# Designing a minibinder for ribosomal protein eL18

Target, archaeal large ribosomal subunit protein eL18: MDAKADPTNPVLRETIEFLKEQDAPIWNEVAENLGKVNRQRPEVNLSDLERVAEDGETVIIPGKVLGSGRLTKELDVAAFKASTGAREQIEEDGEFMFIRDLVEENPEGSKVRIVK

Starting binder, 75 residues: QLRKKIKKEFKKMRRRKFRKEPKEYVELFEKILEKVKEENGVDDGGEIDDDEVDYYLQLAQIIYSKKIKKLKKNQ

Structure prediction before any mutation:
């Protein structure tokens, strides 16, 4: 089993199930996007975040954040995967976390924006 | 090198997620992470794959969350 790309990846499956168990509707939307076939699962570059996110926001990417571009905004970013370059730039002014971390800290999803 | 990257990312988690947690919960997560690394043959060989780091950390989180949920039900 190719755990990194396989939709039956146990980490991916458990994360989707966890999201579907949450009450707030935002987590169901995250689960739907995360559960897409691999080719359709979101991949968001830092340049995309810089363009669309507001300074000080919390953003969730139901997929992978990539290190292309430059991020100068202070963002808390949650994603399923992150390249090293993306994580390093995010952590210069904000914080990176996994999706489960964000749900546990903010179960209602208040002020969380989905970027896909 | 993979083990070192996982350790680096765990230290960040420790500062963020475990800052106010009892010491035994942090130790539990560390034990789980080490077991995950052993069961998956994680060593320092080869190139670092960011997807592997994220996989092992999140697998450890899932196992940890299930164990903590059981412990909190018994409070």
């Amino acid at each position: 089993m190719d755990a990194k790309a396989d939709p039956t990846n146990p980490v991916l499956r458990e994360t989707i199930e966890f999201l579907k168990e949450q009450d707030a509707p935002i987590w169901n939307e995250v689960a739907e996007n995360l559960g897409k076939v691999n080719r359709q699962r979101p991949e968001v570059n830092l340049s995309d975040l810089e363009r669309v996110a507001e300074d000080g926001e919390t953003v969730i990417i139901p997929g992978k954040v990539l290190g292309s571009g430059r991020l100068t905004k202070e963002l808390d970013v949650a994603a399923f995967k992150a390249s090293t370059g993306a994580r390093e730039q995010i952590e210069e002014d904000g914080e990176f976390m996994f999706i489960r971390d964000l749900v546990e800290e903010n179960p209602e999803g208040s002020k969380v924006r989905i970027v896909k | 090198q993979l083990r070192k990257k996982i350790k680096k990312e765990f230290k960040k988690m420790r500062r963020r997620k475990f800052r106010k947690e009892p010491k035994e919960y942090v130790e539990l997560f560390e034990k789980i992470l080490e077991k995950v690394k052993e069961e998956n043959g994680v060593d320092d060989g080869g190139e670092i794959d960011d997807d592997e780091v994220d996989y092992y950390l999140q697998l450890a989180q899932i196992i940890y969350s299930k164990k903590i949920k059981k412990l909190k039900k018994n409070q």

The site centers on the target's Phe98, with Val11 and Phe80 extending the nonpolar surface and charged residues around it. The binder meets it with helix 1, which includes positions 5 to 17, and helix 3, which includes positions 50 to 66.

All structures and binding effects here come from computation, not measurement. Each step is compared with the baseline, the best design so far. Substituted residues belong to the binder, and the partners they touch belong to the target.

## Step 1: R16L and K17G

Arg16 forms salt bridges with the target's Glu95 and Glu105 and rests against Met97; Lys17 grazes Asp101. These substitutions make predicted binding far worse, and the baseline stays. No reliable pose emerges. Leucine cannot pair with acids and glycine tends to loosen helices, so either could be responsible.

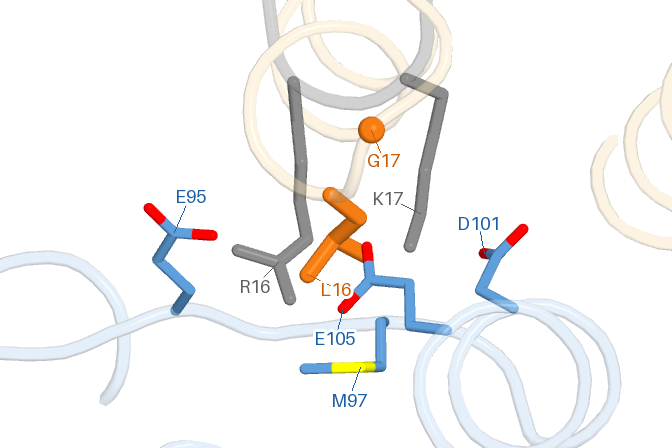
R16L and K17G laid onto the earlier pose near Glu95, Met97, Asp101 and Glu105, with old side chains gray, new ones orange and target residues blue. Here and below, any dashes link polar atoms that lie close in one sampled model; the discussion ignores those that don't recur across predictions.

## Step 2: E9Y, E52K, Q61E and S65A

Glu9 pairs with the target's Arg87 but lies near the like-charged Glu91. Glu52 has no steady partner, Gln61 hydrogen-bonds to Asp101, and Ser65 brushes Arg100 and Glu104.

Once these substitutions are introduced, the design becomes a tighter predicted binder, and all four enter the baseline. Tyr9 lies against Arg87 without repelling Glu91, which may outweigh Glu61's awkward position beside Asp101. Lys52 and Ala65 make little or no contact. No single change can be credited.

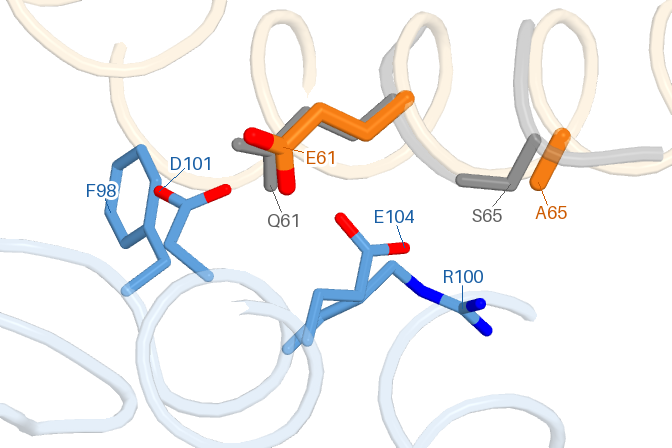
Q61E and S65A near the target's Phe98, Arg100, Asp101 and Glu104.

## Step 3: D54N and Q58S

Asp54 pairs with the target's Arg87 and hydrogen-bonds to the Ala82 backbone. Gln58 hydrogen-bonds to the Phe80 backbone and touches Val11. Both contact Phe98. The variant's predicted binding is judged far worse than the baseline's, and it is discarded. Its placement is uncertain; serine is probably too short to replace glutamine, though Asn54 may also contribute.

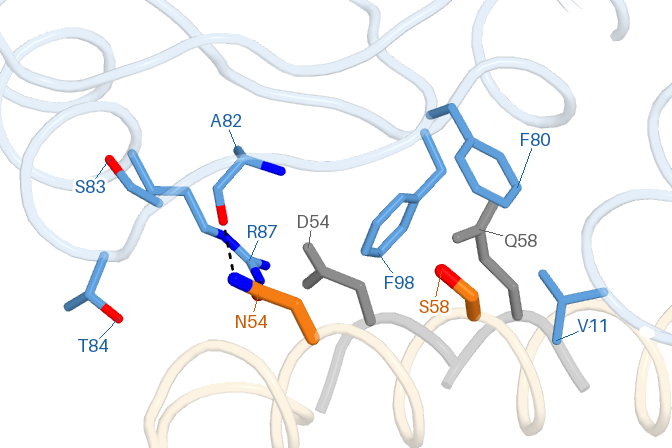
D54N and Q58S among the target's Val11, Phe80, Ala82, Arg87 and Phe98.

## Step 4: K17N, D51Q, D54N and Y55I

Lys17 now pairs with the target's Asp101 and Glu104, Asp51 with Lys64 and Lys81, and Asp54 with Arg87. Tyr55 covers Asn9, Pro10 and Val11. In this variant the modelled hold is far weaker, so the baseline stands. No dependable complex is predicted, plausibly because charge pairs and an aromatic surface disappear together.

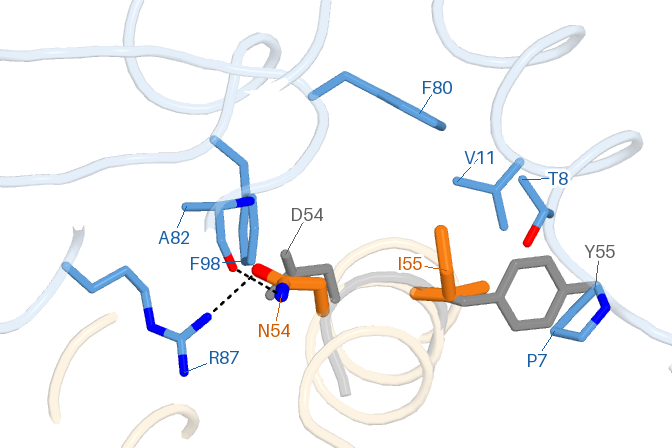
Y55I and D54N near the target's Val11, Phe80, Ala82, Arg87 and Phe98.

## Step 5: D50Y and L59V

Asp50 sits against the target's Ser83 and hydrogen-bonds to Thr84's backbone and side chain; Leu59 touches Val11. Computationally, the variant binds far less favorably and is dropped. It finds no convincing pose. Tyrosine probably cannot reproduce aspartate's compact hydrogen bonding, while valine has less reach than leucine.

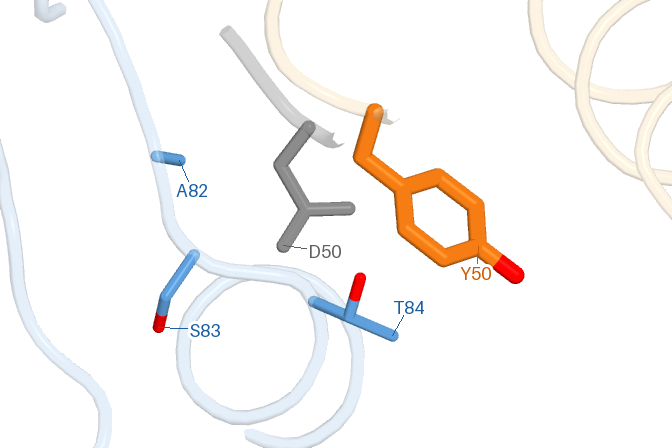
D50Y beside the target's Ala82, Ser83 and Thr84.

## Step 6: K5L, Y9W, D54N and E61Q

Lys5 hydrogen-bonds to the target's Thr84, Tyr9 and Asp54 engage Arg87, and Glu61 neighbors Asp101. The substitutions worsen predicted binding and are not kept.

Leu5 loses the hydrogen bond, Trp9 contacts Phe98 instead of Arg87, and the binder's Asp51 loses its packing against Lys81. Asn54 keeps the Ala82 bond and hydrogen-bonds to Arg87, while Gln61 regains Asp101. These mixed changes leave the cause unclear.

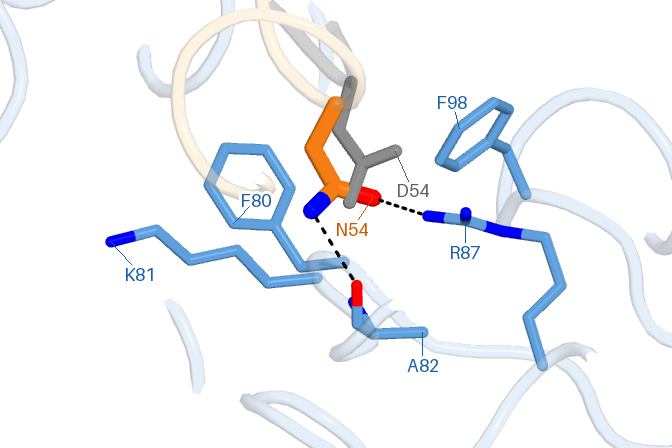
D54N among the target's Phe80, Lys81, Ala82, Arg87 and Phe98.

## Step 7: R14K and E21K

Neither Arg14 nor the loop residue Glu21 steadily touches the target. With these substitutions, the design becomes a tighter predicted binder and the new baseline. Neither lysine gains a partner, so contacts do not explain the improvement.

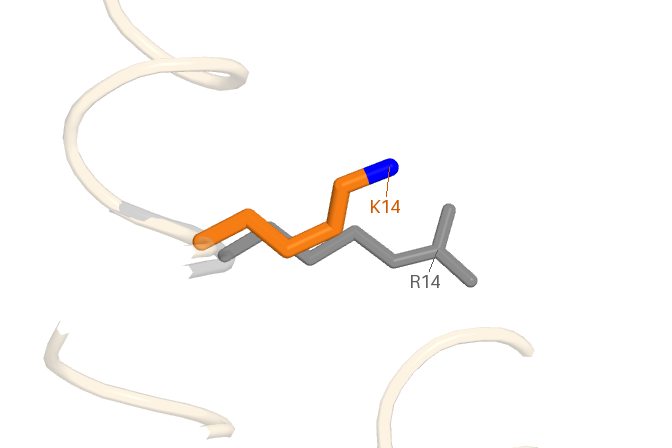
R14K, with no target residue close enough to be drawn.

## Step 8: M13Y and E61Y

Met13 rests on the target's Phe98, and Glu61 lies near Asp101. Predicted binding is judged worse, leaving the baseline in place.

Tyr13 keeps Phe98 and hydrogen-bonds to Asp101; Tyr61 touches Arg100 and hydrogen-bonds to Glu104. Elsewhere in the binder, Lys5 loses Thr84, and Arg16 gains Glu91 but loses Met97 and a salt bridge to Asp76. The rings may displace helix 1 at a cost exceeding their gains.

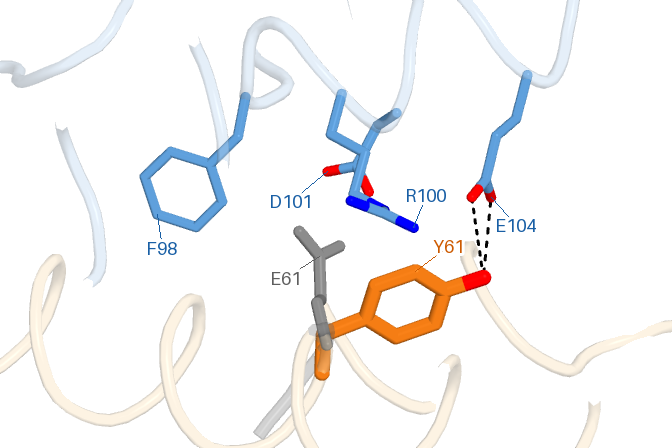
E61Y near the target's Phe98, Arg100, Asp101 and Glu104.

## Step 9: K5L and D54S

Lys5 bonds to the target's Thr84, and Asp54 engages Ala82, Arg87 and Phe98. In this variant the predicted hold is essentially unchanged, and the baseline is retained.

Leu5 only skims Thr84. Ser54 loses the salt bridge but keeps the Ala82 backbone bond and touches Lys81 and Phe98. Thus neither the Lys5 hydrogen bond nor the Asp54 charge appears essential.

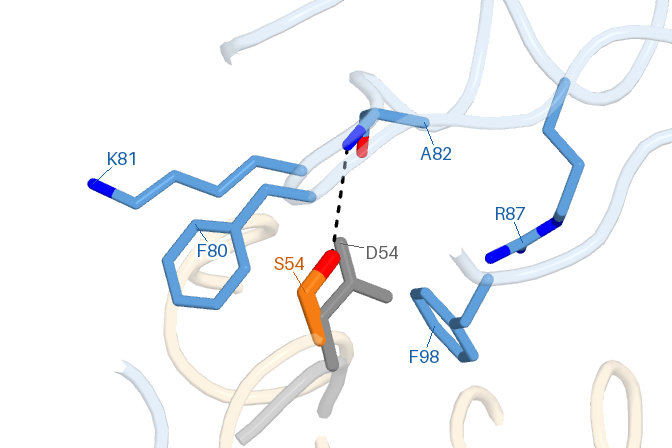
D54S among the target's Phe80, Lys81, Ala82, Arg87 and Phe98.

## Step 10: M13I and D51Y

Met13 contacts the target's Phe98, while Asp51 pairs with Lys64 and Lys81. Computationally, this variant binds less favorably and is set aside. Ile13 scarcely reaches Phe98, Tyr51 touches Lys81 without either salt bridge, and the binder's Arg16 loses Asp76. Reduced packing and lost charge pairing could both matter.

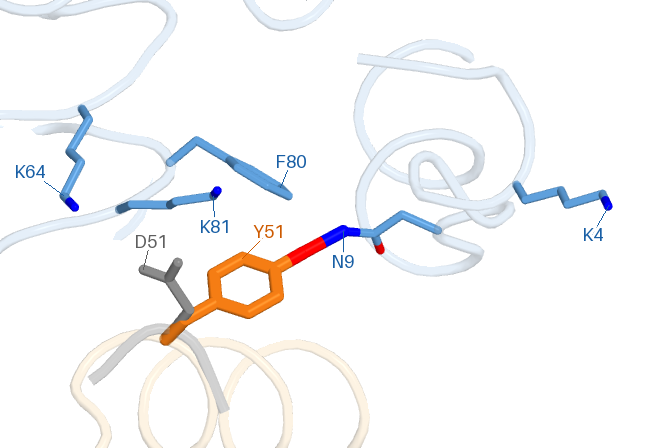
D51Y near the target's Lys4, Asn9, Lys64, Phe80 and Lys81.

## Step 11: R16P and L57Q

Arg16 pairs with the target's Asp76, Glu95 and Glu105, and Leu57 leans on Phe98. The substitutions make predicted binding far worse and are rejected. The pose is unresolved. Proline removes the charge and probably disrupts helix 1, while glutamine is a more polar partner for an aromatic ring.

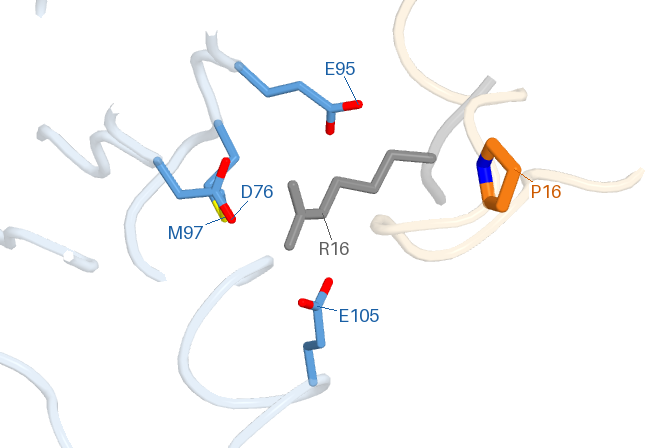
R16P laid onto the earlier pose near the target's Asp76, Glu95, Met97 and Glu105.

## Step 12: D54Y and L59W

Asp54 bonds to the target's Ala82 and Arg87; Leu59 touches Val11. Once both are replaced, the design becomes a far weaker predicted binder, so the baseline remains.

Tyr54 contacts Lys81, Ala82, Phe96 and Phe98, and Trp59 reaches Pro10 as well as Val11. However, the Ala82 hydrogen bond and Arg87 salt bridge vanish, and the binder's Arg16 and Asp50 lose contacts. Since Ser54 manages without the salt bridge, crowding or the missing backbone bond seems the likelier cause.

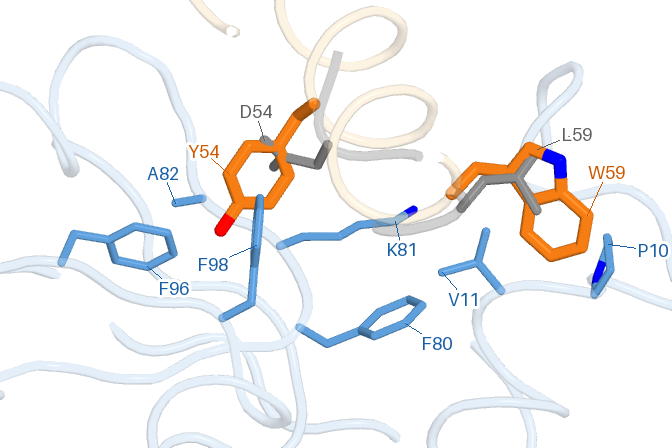
D54Y and L59W against the target's Pro10, Val11, Lys81, Ala82, Phe96 and Phe98.

## Step 13: D50E, D54V, Y55R and I62L

Asp50 bonds to the target's Thr84 and Asp54 to Ala82 and Arg87. Tyr55 and Ile62 touch Val11, with Ile62 also meeting Glu14. Predicted binding is judged far worse, and nothing carries forward. No trustworthy pose results. Glutamate may overshoot Thr84, valine's side chain cannot hydrogen-bond, and arginine brings charge to a nonpolar patch.

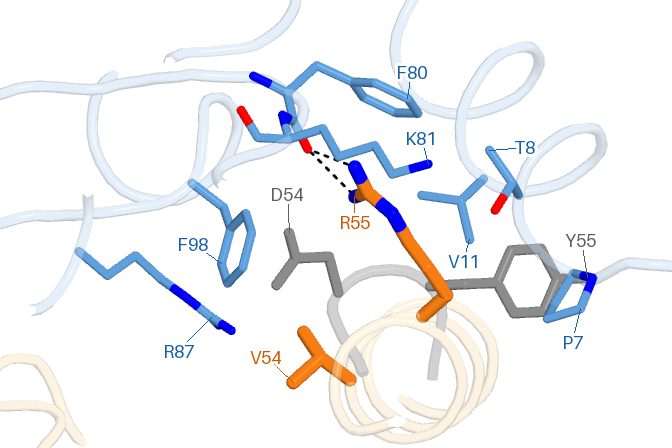
Y55R and D54V near the target's Val11, Phe80, Lys81, Arg87 and Phe98.

## Step 14: K5R and Q58V

Lys5 bonds to the target's Thr84; Gln58 lies among Val11, Phe80 and Phe98. This variant's modelled hold is far weaker, and the baseline is kept.

Arg5 preserves the Thr84 bond but approaches the like-charged Arg87, which the binder's Tyr9 leaves for Phe98. Val58 retains Val11 and Phe98 but loses Phe80, backbone bond included. That loss and the repulsion are both plausible causes.

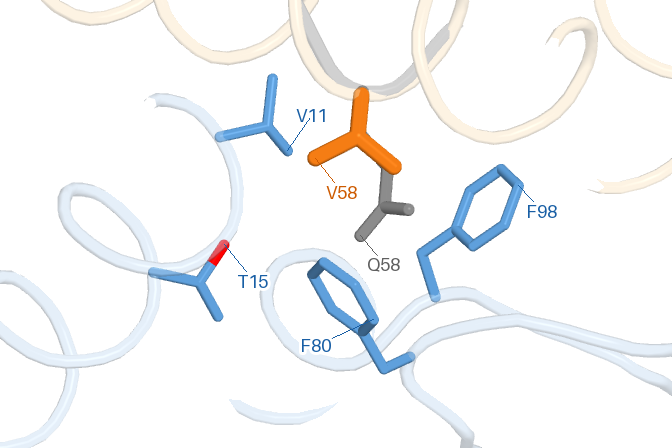
Q58V among the target's Val11, Thr15, Phe80 and Phe98.

## Step 15: M13A and Q58I

Both Met13 and Gln58 touch the target's Phe98, and Gln58 bonds to Phe80. Computationally, the variant binds far less favorably and is discarded. It cannot be placed reliably. Alanine probably leaves a gap, and isoleucine, like valine, cannot supply glutamine's hydrogen bond.

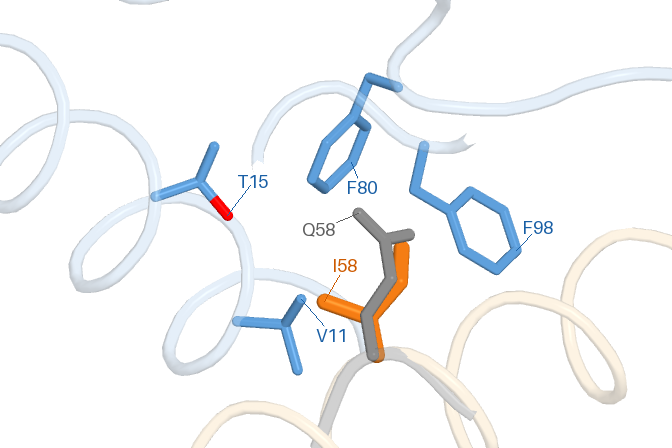
Q58I among the target's Val11, Thr15, Phe80 and Phe98.

## Step 16: D50N, L59I, E61S and A65L

Asp50 grips the target's Thr84, Leu59 touches Val11, Glu61 neighbors Asp101, and Ala65 lightly contacts Arg100 and Glu104. The substitutions make predicted binding far worse, and the baseline stands. Without a credible pose the cause is uncertain, although asparagine may accept hydrogen bonds from Thr84 less well than aspartate.

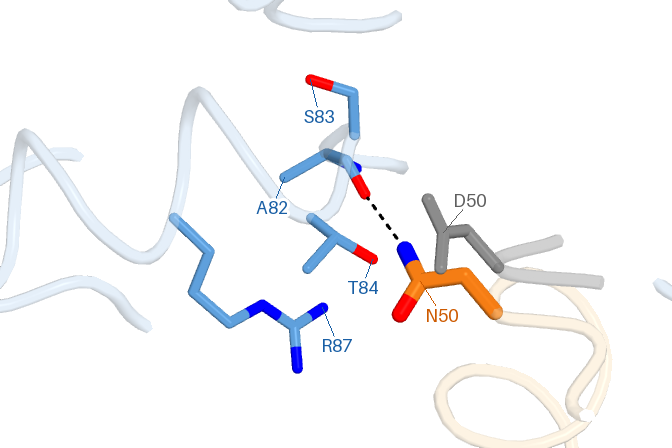
D50N near the target's Ala82, Ser83, Thr84 and Arg87.

## Step 17: R15K and K20N

Arg15 grazes the target's Glu91, while Lys20, in a loop, has no steady partner. Once these substitutions are made, the design becomes a tighter predicted binder, and both join the baseline. Neither new residue steadily touches the target, leaving the gain unexplained by contacts.

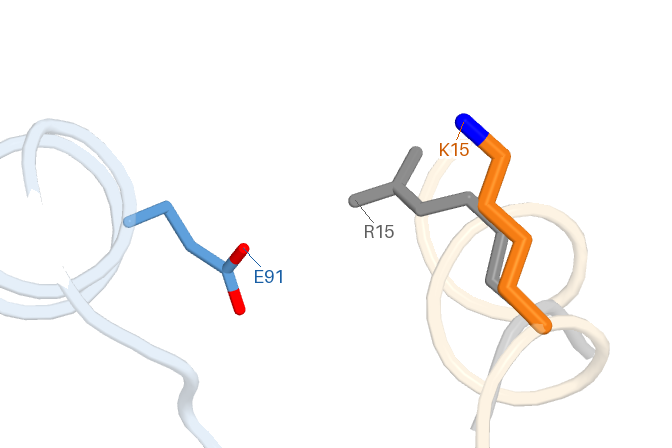
R15K near the target's Glu91.

## Step 18: Y9F and L59A

Tyr9 lies against the target's Arg87, and Leu59 against Val11. Predicted binding is judged worse, so the baseline is unchanged. Phe9 keeps Arg87 and the binder's Lys8 gains a salt bridge to Glu88, but Ala59 hardly reaches Val11. Lost nonpolar contact is a likely explanation, though the missing tyrosine hydroxyl could contribute.

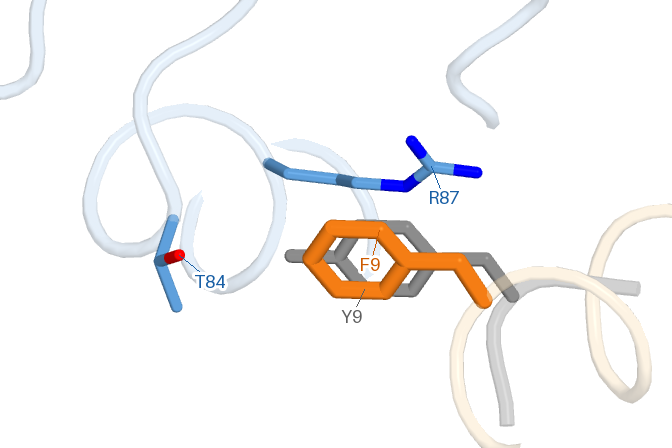
Y9F near the target's Thr84 and Arg87.

## The resulting design

The best design is the one from step 17: QLRKKIKKYFKKMKKRKFRNKPKEYVELFEKILEKVKEENGVDDGGEIDDDKVDYYLQLAEIIYAKKIKKLKKNQ

It carries E9Y, R14K, R15K, K20N, E21K, E52K, Q61E and S65A. Its predicted binding is far better than the starting binder's, and its interface is modelled with confidence.

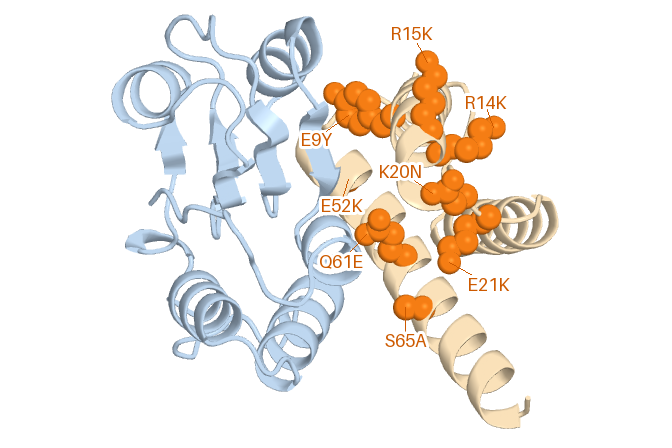
The final complex, with the target pale blue, the binder pale orange and side chains that differ from the start as orange spheres.

## What the target wants

Because every step combines substitutions, preferences at single positions are inferences. On helix 3, the predictions favor Asp50 at the target's Thr84, an acid at 51 for Lys64 and Lys81, and glutamine at 58 to reach the Phe80 backbone. Position 54 suits a small polar residue, aspartate or serine, that bonds to Ala82; variants with asparagine fare worse, though step 6 shows it can keep that bond.

The favored nonpolar contacts place the binder's Met13 and Leu57 on the target's Phe98, and its Tyr55, Leu59 and Ile62 around Val11. Helix 1 also offers Tyr9 to Arg87, and the basic Arg16 and Lys17 to the target's acidic edge.

The predictions argue against proline or glycine in helix 1, shortened side chains at 13, 58 and 59, and aromatic rings replacing the aspartates at 50, 51 and 54. They favor preserving this central interface while exploring positions around and outside it.